# A minibinder against a Flavobacteriales lipocalin-like protein

The starting design is a 93-residue minibinder that lays two helices, a loop and part of a strand against a lipocalin-like domain-containing protein from Flavobacteriales. Every structure and effect described here is computed by a predictive model, not measured.

Target sequence, possibly one domain of the protein: MFKVFCLASFLAVSSLINAQKITKENVTGFWKLKEAGFYEGKEKVIKEFDNCRLMRNYAIREDGFAVYNYTEGSVGNCSPSEPRLSFWRIVENRIQFYVDDQNILEEVVVIMNKDNTITFSSYIPERKKVDGDAFAEKIANTVHYDILEKQ

Starting binder: MRATMRRFRRDGRPMIRIDFTFPPDEDPGFLAWLQHQVAKTLDVEAGDGTSAELQRLPGRVVLVVDLPARFAELAEELVQAVRTLVDAHRASQ

Folding the sequences together gives this model.
Amino acid sequence: MFKVFCLASFLAVSSLINAQKITKENVTGFWKLKEAGFYEGKEKVIKEFDNCRLMRNYAIREDGFAVYNYTEGSVGNCSPSEPRLSFWRIVENRIQFYVDDQNILEEVVVIMNKDNTITFSSYIPERKKVDGDAFAEKIANTVHYDILEKQ
Amino acid sequence: MRATMRRFRRDGRPMIRIDFTFPPDEDPGFLAWLQHQVAKTLDVEAGDGTSAELQRLPGRVVLVVDLPARFAELAEELVQAVRTLVDAHRASQ
Repeated sequence: MFKVFCLASFLAVSSLINAQKITKENVTGFWKLKEAGFYEGKEKVIKEFDNCRLMRNYAIREDGFAVYNYTEGSVGNCSPSEPRLSFWRIVENRIQFYVDDQNILEEVVVIMNKDNTITFSSYIPERKKVDGDAFAEKIANTVHYDILEKQ
Repeated sequence: MRATMRRFRRDGRPMIRIDFTFPPDEDPGFLAWLQHQVAKTLDVEAGDGTSAELQRLPGRVVLVVDLPARFAELAEELVQAVRTLVDAHRASQ
């Protein structure tokens, strides 16, 4: 009885590990922002974005280049910023968007979702206690996320 | 780390720019993390018109932060918070 339970647990763990594995093949594509927010502890706080902000996107290309298109403003006054151009690479469960080893532009934890979406989350390698500065502590420890849909 | 703040106009809108200047050998992983967390925090706290970008210039790296001038108090809090984070990071090295 116990050995059967252990075998089932190993199979379940293997399935979860495979479902979360990222590869160059599954991260390439044109990814449009669908949802953004942050976590307060275990609670997800969804930020209401208008259609202007939802035009933000990543073009993650097989040739090793990435283009991030940022928009700001509101519907009717939506302004694109200059696109961010970079290389990209996978490091464990993260993507680094970079120019060179001394110039990393963004690094995010990546989760491949089952619904043709990808999640980018804040990479927080270690939690910091920042004495006497609540805003610094908030900046350091808040996990922000973007859910993007493949187009 | 040195922080300077100036006002300017973008498309008729009053804005604040904060330049956080670092030596060229500051930990690039820390700076990328700082840029990301600052950009995301400002998007939550101030919203439209905010940005945070790293620029590598001769002899320095600059985290350039833009936000609407109506958020001047937030800008001052951010300067202090970034100084706190930088000091904490350097102390852990």

Helix 1 supplies much of the interface. Its Pro28, Ala32 and Trp33 rest on the target's Gln102, Ile104 and Ala140, its His36 and Gln37 hydrogen-bond to target Ser122, and its Lys40 pairs with target Asp146. Helix 2, helped by binder Thr41, covers a hydrophobic patch on a target helix, formed by Phe135, Ala136 and Ile139. From the binder's loop, Asp48 reaches target Arg53, while Arg56 on strand 3 meets target Gln102.

Each mutant is made from the best design so far, the parent, and compared with it.

## The loop and strand 3

D48N against the parent is a tie in predicted binding. The loop aspartate forms a salt bridge with target Arg53 and lies against Gly73. Asparagine, similar in shape but neutral, keeps only the glycine contact, and the backbone hydrogen bond from binder Asp43 to target Lys47 also goes. The charge here seems dispensable, but the change is not kept.

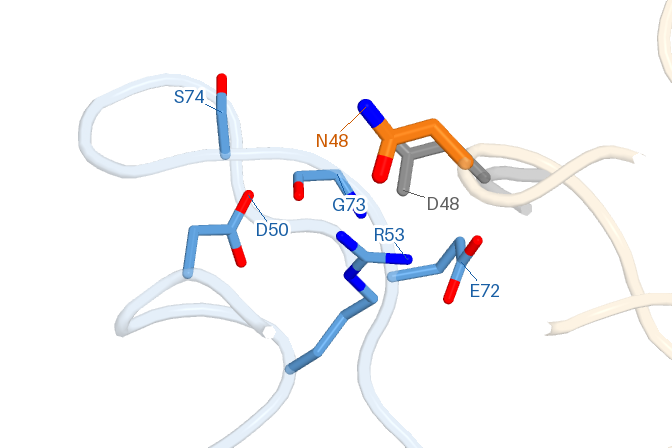
D48N near target Arg53, Glu72 and Gly73, with the old side chain gray, the new one orange and target residues blue. Each close-up shows one of several predicted models, with close polar atoms joined by dashes; the text goes by what most predictions agree on, which may be fewer bonds.

With R56S and E77L together, the computed verdict on binding is no change. Binder Arg56 lies on target Gln102 and hydrogen-bonds to its backbone, whereas serine touches and bonds to neighbouring Asn103. On helix 2, leucine rests on target Phe135 as the glutamate did. The pair appears to trade contacts for others of similar worth, and the parent stays.

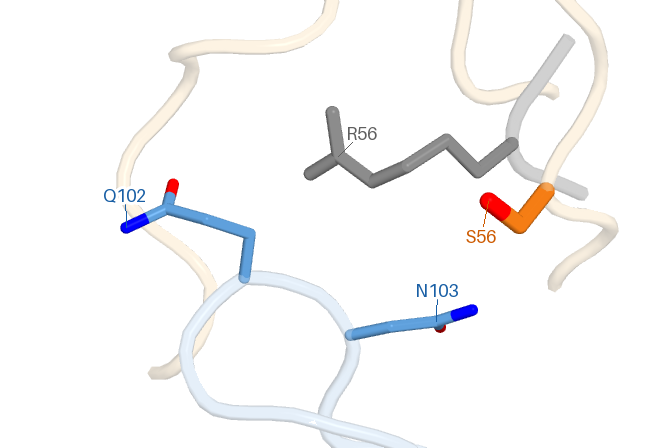
R56S beside target Gln102 and Asn103.

## Around the target's Phe135 helix

With T41F and L63F in place, modelled binding is about the same as the parent's. The ring at binder position 41 meets the same target residues as threonine, Phe135 and Ile139, while binder Leu85 loses touch with Ile139. Position 63, on strand 4, has no lasting contact either way. The added bulk may simply redistribute packing, and neither change is retained.

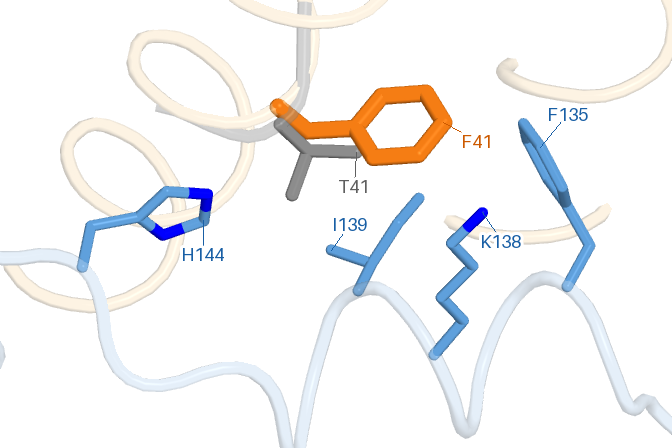
T41F among target Phe135, Lys138, Ile139 and His144.

The interaction made by the T84S mutant keeps the parent's predicted strength. Thr84, on helix 2, touches target Val130, Asp133 and Ala136 and hydrogen-bonds to Asp133. Serine preserves the hydroxyl and its hold on Asp133 but gives up Val130 and Ala136, so the methyl group apparently adds little. Threonine remains.

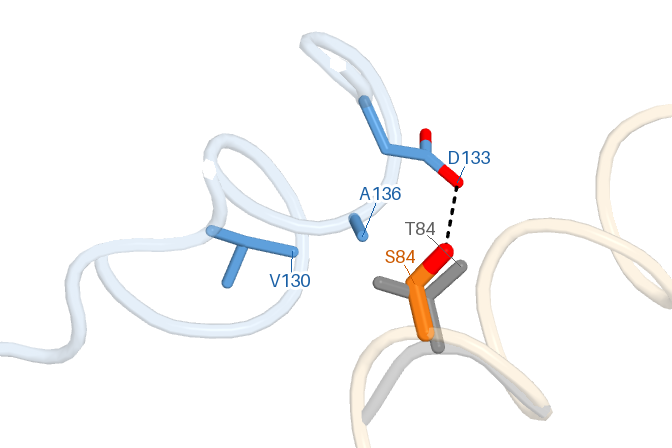
T84S with target Val130, Asp133 and Ala136.

The mutant carrying E45H and A81Y is predicted to engage the target far less strongly than the parent. In the parent, Glu45 pairs with target Lys138, and Ala81 sits against target Phe135 and Ala136. The mutant cannot be placed reliably on the target, so its contacts are unknown. A tyrosine probably struggles to fit where a methyl group sat, but removing the acid could also matter. Both changes are dropped.

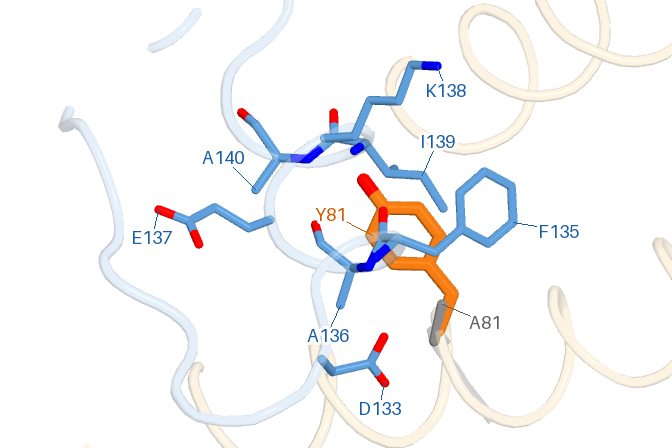
A81Y, with the mutant laid onto the parent's pose, near target Phe135, Ala136 and Ile139.

A81E alone would seem to leave computed affinity much lower. Glutamate retains alanine's contacts, reaches target Ile139 and hydrogen-bonds to the backbone of Ala136. However, it also brings a negative charge close to target Asp133. Binder Leu78 comes off Phe135, binder Thr84 stops packing against Asp133, and binder Asp43 loses its backbone bond to Lys47. Repulsion and crowding probably outweigh the new contacts, and alanine stays.

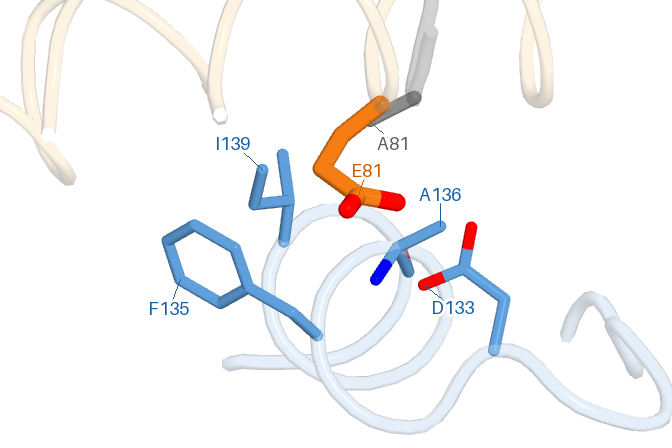
A81E beside target Asp133, Phe135, Ala136 and Ile139.

T41Y and the parent come out level in predicted binding. Like threonine and phenylalanine, tyrosine lies on target Phe135 and Ile139. Binder Leu85 again loses Ile139, and the binder also gives up the Glu45 salt bridge to Lys138 and the Asp43 backbone bond to Lys47. Position 41 seems to accommodate a ring without profiting from it, so the parent stands.

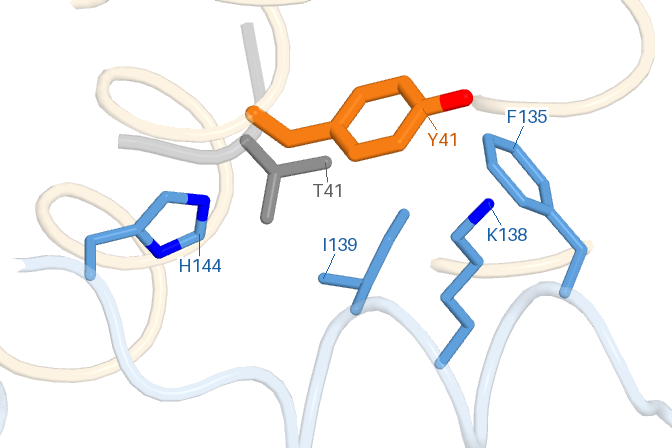
T41Y with target Phe135, Lys138, Ile139 and His144.

For W33F with Q37N, modelled binding holds steady. Phenylalanine covers target Ala140 as tryptophan did. Binder Gln37 hydrogen-bonds to target Ser122 and the backbones of Ile139 and Thr142. The shorter asparagine keeps its bond and packing with Ile139 but swaps the other partners for the backbone of Ala140. An amide of either length apparently finds backbone to bond with here. Neither change goes forward.

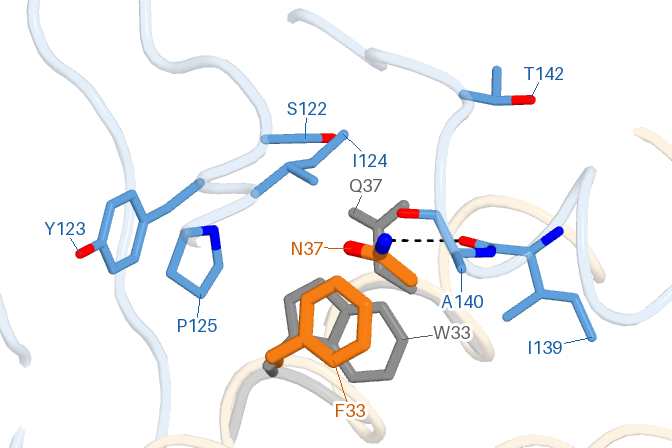
Q37N and W33F near target Ser122, Tyr123, Ile139, Ala140 and Thr142.

With V38T in place, expected binding is much like the parent's. This helix 1 valine only grazes target Ile139, as does the similarly shaped threonine. The backbone bond from binder Asp43 to target Lys47 disappears again, without evident cost. Valine is retained.

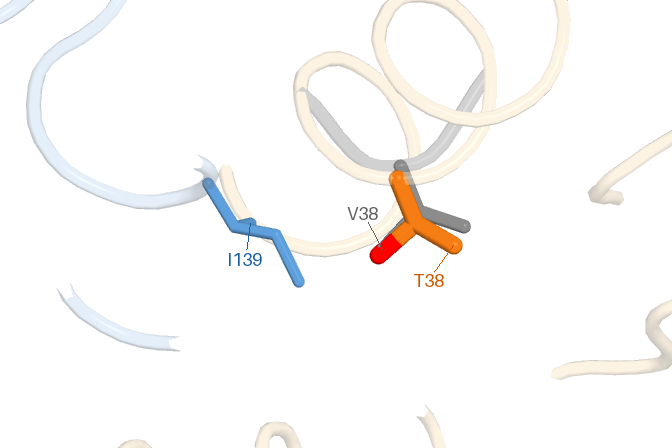
V38T next to target Ile139.

The interaction made by the A81D mutant loses predicted strength against the parent. Aspartate adds target Ile139 to alanine's contacts with Phe135 and Ala136, but puts its carboxylate near Asp133. Binder Leu78 loses Phe135, although binder Glu45 now touches it. The penalty is smaller than with glutamate, which would fit a site that resists both bulk and negative charge. The change is discarded.

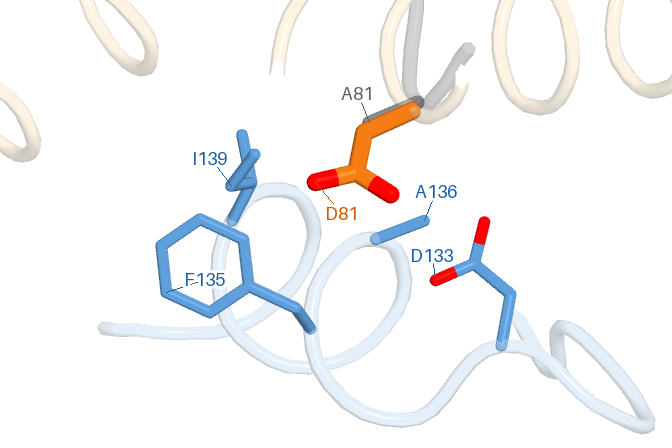
A81D among target Asp133, Phe135, Ala136 and Ile139.

## The strands of target and binder

The K40R mutant is predicted to engage the target more strongly than the parent. On helix 1, lysine and arginine both lie against His144 and form a salt bridge with Asp146, in a target strand. Elsewhere, binder Asp43 loses its backbone bond to Lys47, so the contacts alone do not explain the gain. Arginine's flat guanidinium group may suit a histidine ring and a carboxylate better than lysine's amine does. This mutant becomes the parent.

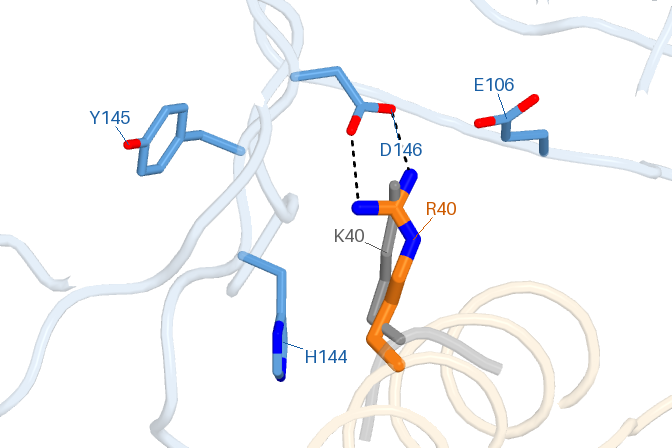
K40R with target Glu106, His144, Tyr145 and Asp146.

R56H with Q80N appears to leave modelled affinity where it was. Histidine reproduces arginine's bond to the backbone of target Gln102 and its contact with Asn103 in this parent, and adds a hydrogen bond to Asn103. Binder position 80 only brushes target Asp133 with either amide. The extra bond brings no evident benefit, and neither change is kept.

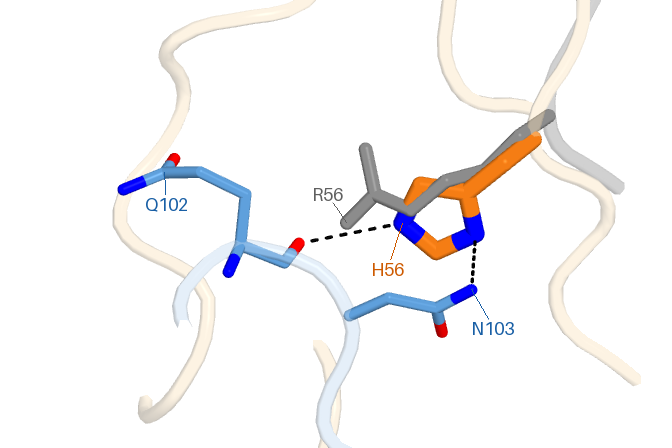
R56H beside target Gln102 and Asn103.

Q55E against the parent is a draw in computed binding. Neither side chain at this strand 3 position makes a persistent contact with the target. Binder Asp48 now lies near the like-charged target Glu72, apparently without penalty. The parent is unchanged.

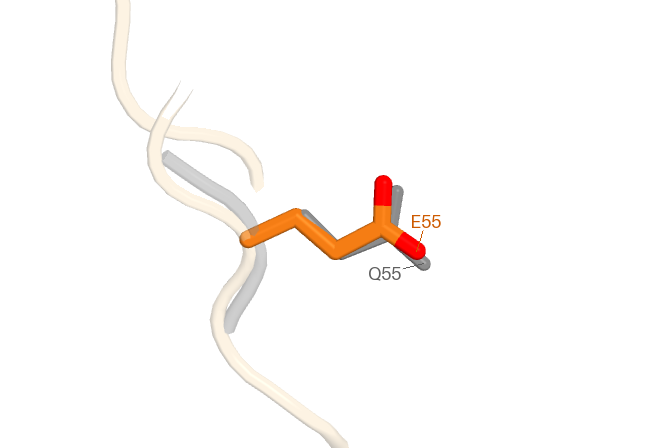
Q55E, with no target residue close enough to be drawn.

## The binder's helices and loop

For T84R, the verdict on predicted binding is steady. Arginine keeps threonine's packing against target Val130 and Asp133, leaves Ala136, and hydrogen-bonds to the backbone of Asp131 in place of the bond to Asp133. Binder Pro28 and Trp33 pick up target Ile104 and Lys128, respectively. A positive charge looks well matched to this acidic loop, yet the exchange comes out even and the mutant is set aside.

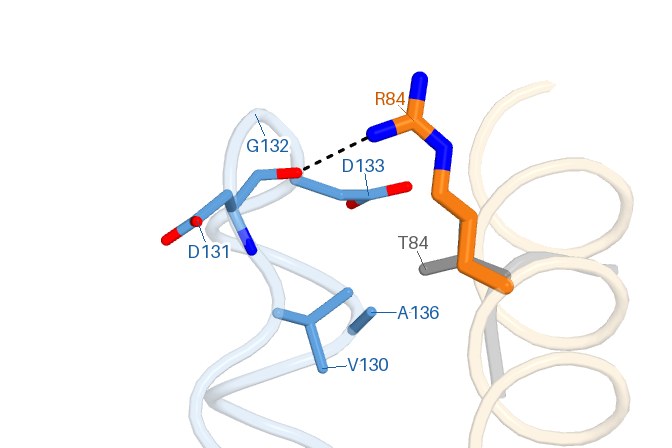
T84R near target Val130, Asp131, Asp133 and Ala136.

With D48R and A81L in place, modelled binding is far weaker than the parent's. Arginine at binder position 48 forfeits the salt bridge to target Arg53 and only skims that area. Leucine at 81 touches target Ala136 and Ile139 but no longer Phe135, and binder Thr41 loses both Phe135 and Ile139. Binder Trp33 trades its bond to the Tyr123 backbone for contact with Lys128, while binder His36 gains a bond to Ser122. The pattern suggests that leucine wedges the hydrophobic patch open, though the charge reversal may share the blame. Both are dropped.

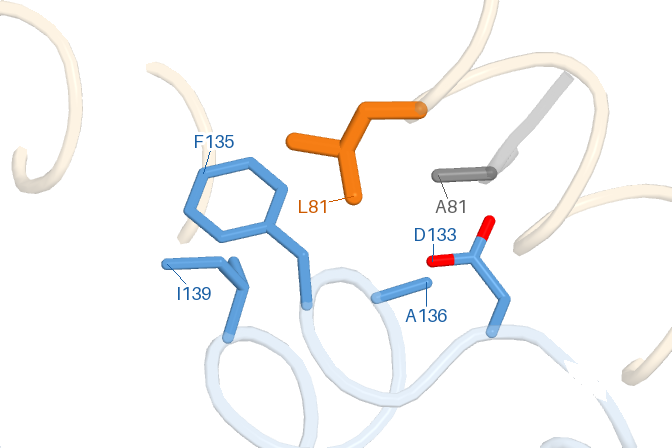
A81L with target Asp133, Phe135, Ala136 and Ile139.

The interaction made by the mutant with D48Y and R56S is expected to lose strength against the parent. Tyrosine replaces the salt bridge to target Arg53 with packing against Glu72. Serine hydrogen-bonds to target Asn103 but lacks arginine's packing there and its bond to the Gln102 backbone. Both D48N and a mutant containing R56S were tolerated on the earlier parent, so the cause may be tyrosine's bulk or the weakening of both sites at once. The parent stays.

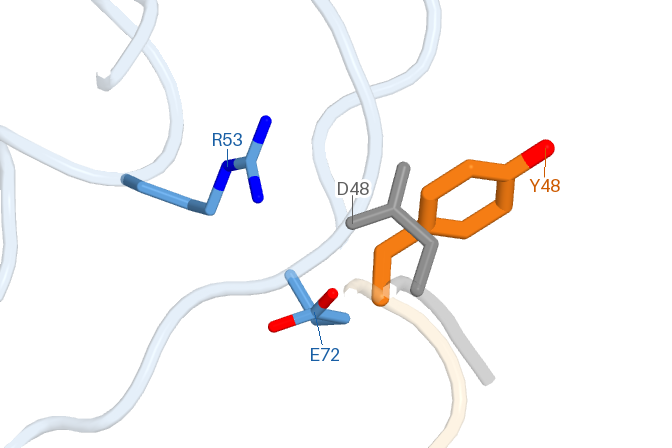
D48Y beside target Arg53 and Glu72.

The mutant carrying Q35R and T84R is predicted to engage the target more strongly than the parent. On helix 1, Gln35 hardly reaches target Leu105. Arginine hydrogen-bonds to that residue's backbone and forms a salt bridge with Glu106, despite approaching the target's own Arg84. The binder's new Arg84 again lies on Val130 and Asp133 and bonds to the Asp131 backbone. Binder His36 gains hydrogen bonds to target Glu106 and Ser122, and binder Pro28 meets Ile104. Since T84R alone ties with this same parent, Q35R probably supplies the gain, by itself or in concert with T84R. Both changes are kept.

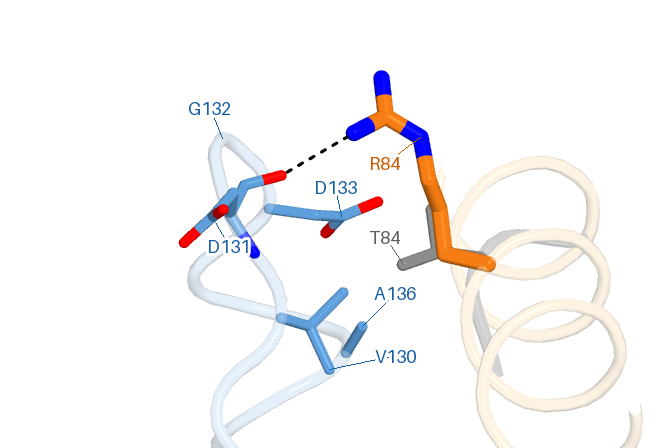
T84R in the double mutant, with target Val130, Asp131, Asp133 and Ala136.

## The whole interface

The best design carries Q35R, K40R and T84R. Its predicted binding is far better than the starting design's, and its interface is modelled with confidence.

Final binder: MRATMRRFRRDGRPMIRIDFTFPPDEDPGFLAWLRHQVARTLDVEAGDGTSAELQRLPGRVVLVVDLPARFAELAEELVQAVRRLVDAHRASQ

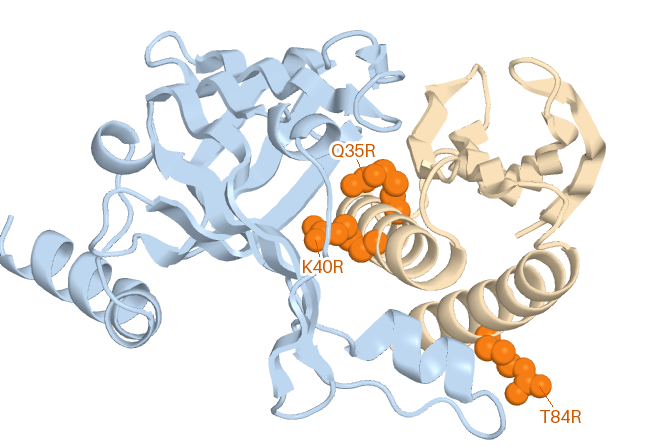
The final complex, with the target pale blue, the binder pale orange and the Q35R, K40R and T84R side chains as orange spheres.

The predictions favor a helix 1 that offers long, positively charged side chains to the acids on the target's strands: arginine at 40 for His144 and Asp146, and probably arginine at 35 for Glu106 and the Leu105 backbone. Between them, binder His36 and an amide at 37 supply hydrogen bonds, while an aromatic residue at 33 covers target Ala140.

Over the target's Phe135, Ala136 and Ile139, they favor close packing by binder Thr41, Leu74, Leu78 and Leu85, with alanine at 81. Acids at 81 are best avoided, and probably bulk of any kind, although tyrosine and leucine appear there only alongside other changes. Rings at 41 bring no predicted advantage.

The edges of the binder look more forgiving. Position 84 accepts threonine, serine or arginine, each able to hydrogen-bond to the target's acidic loop, and position 56 appears to tolerate other polar side chains. At 48, the predictions favor a small aspartate or asparagine, since the double mutants with arginine or tyrosine there both fare worse.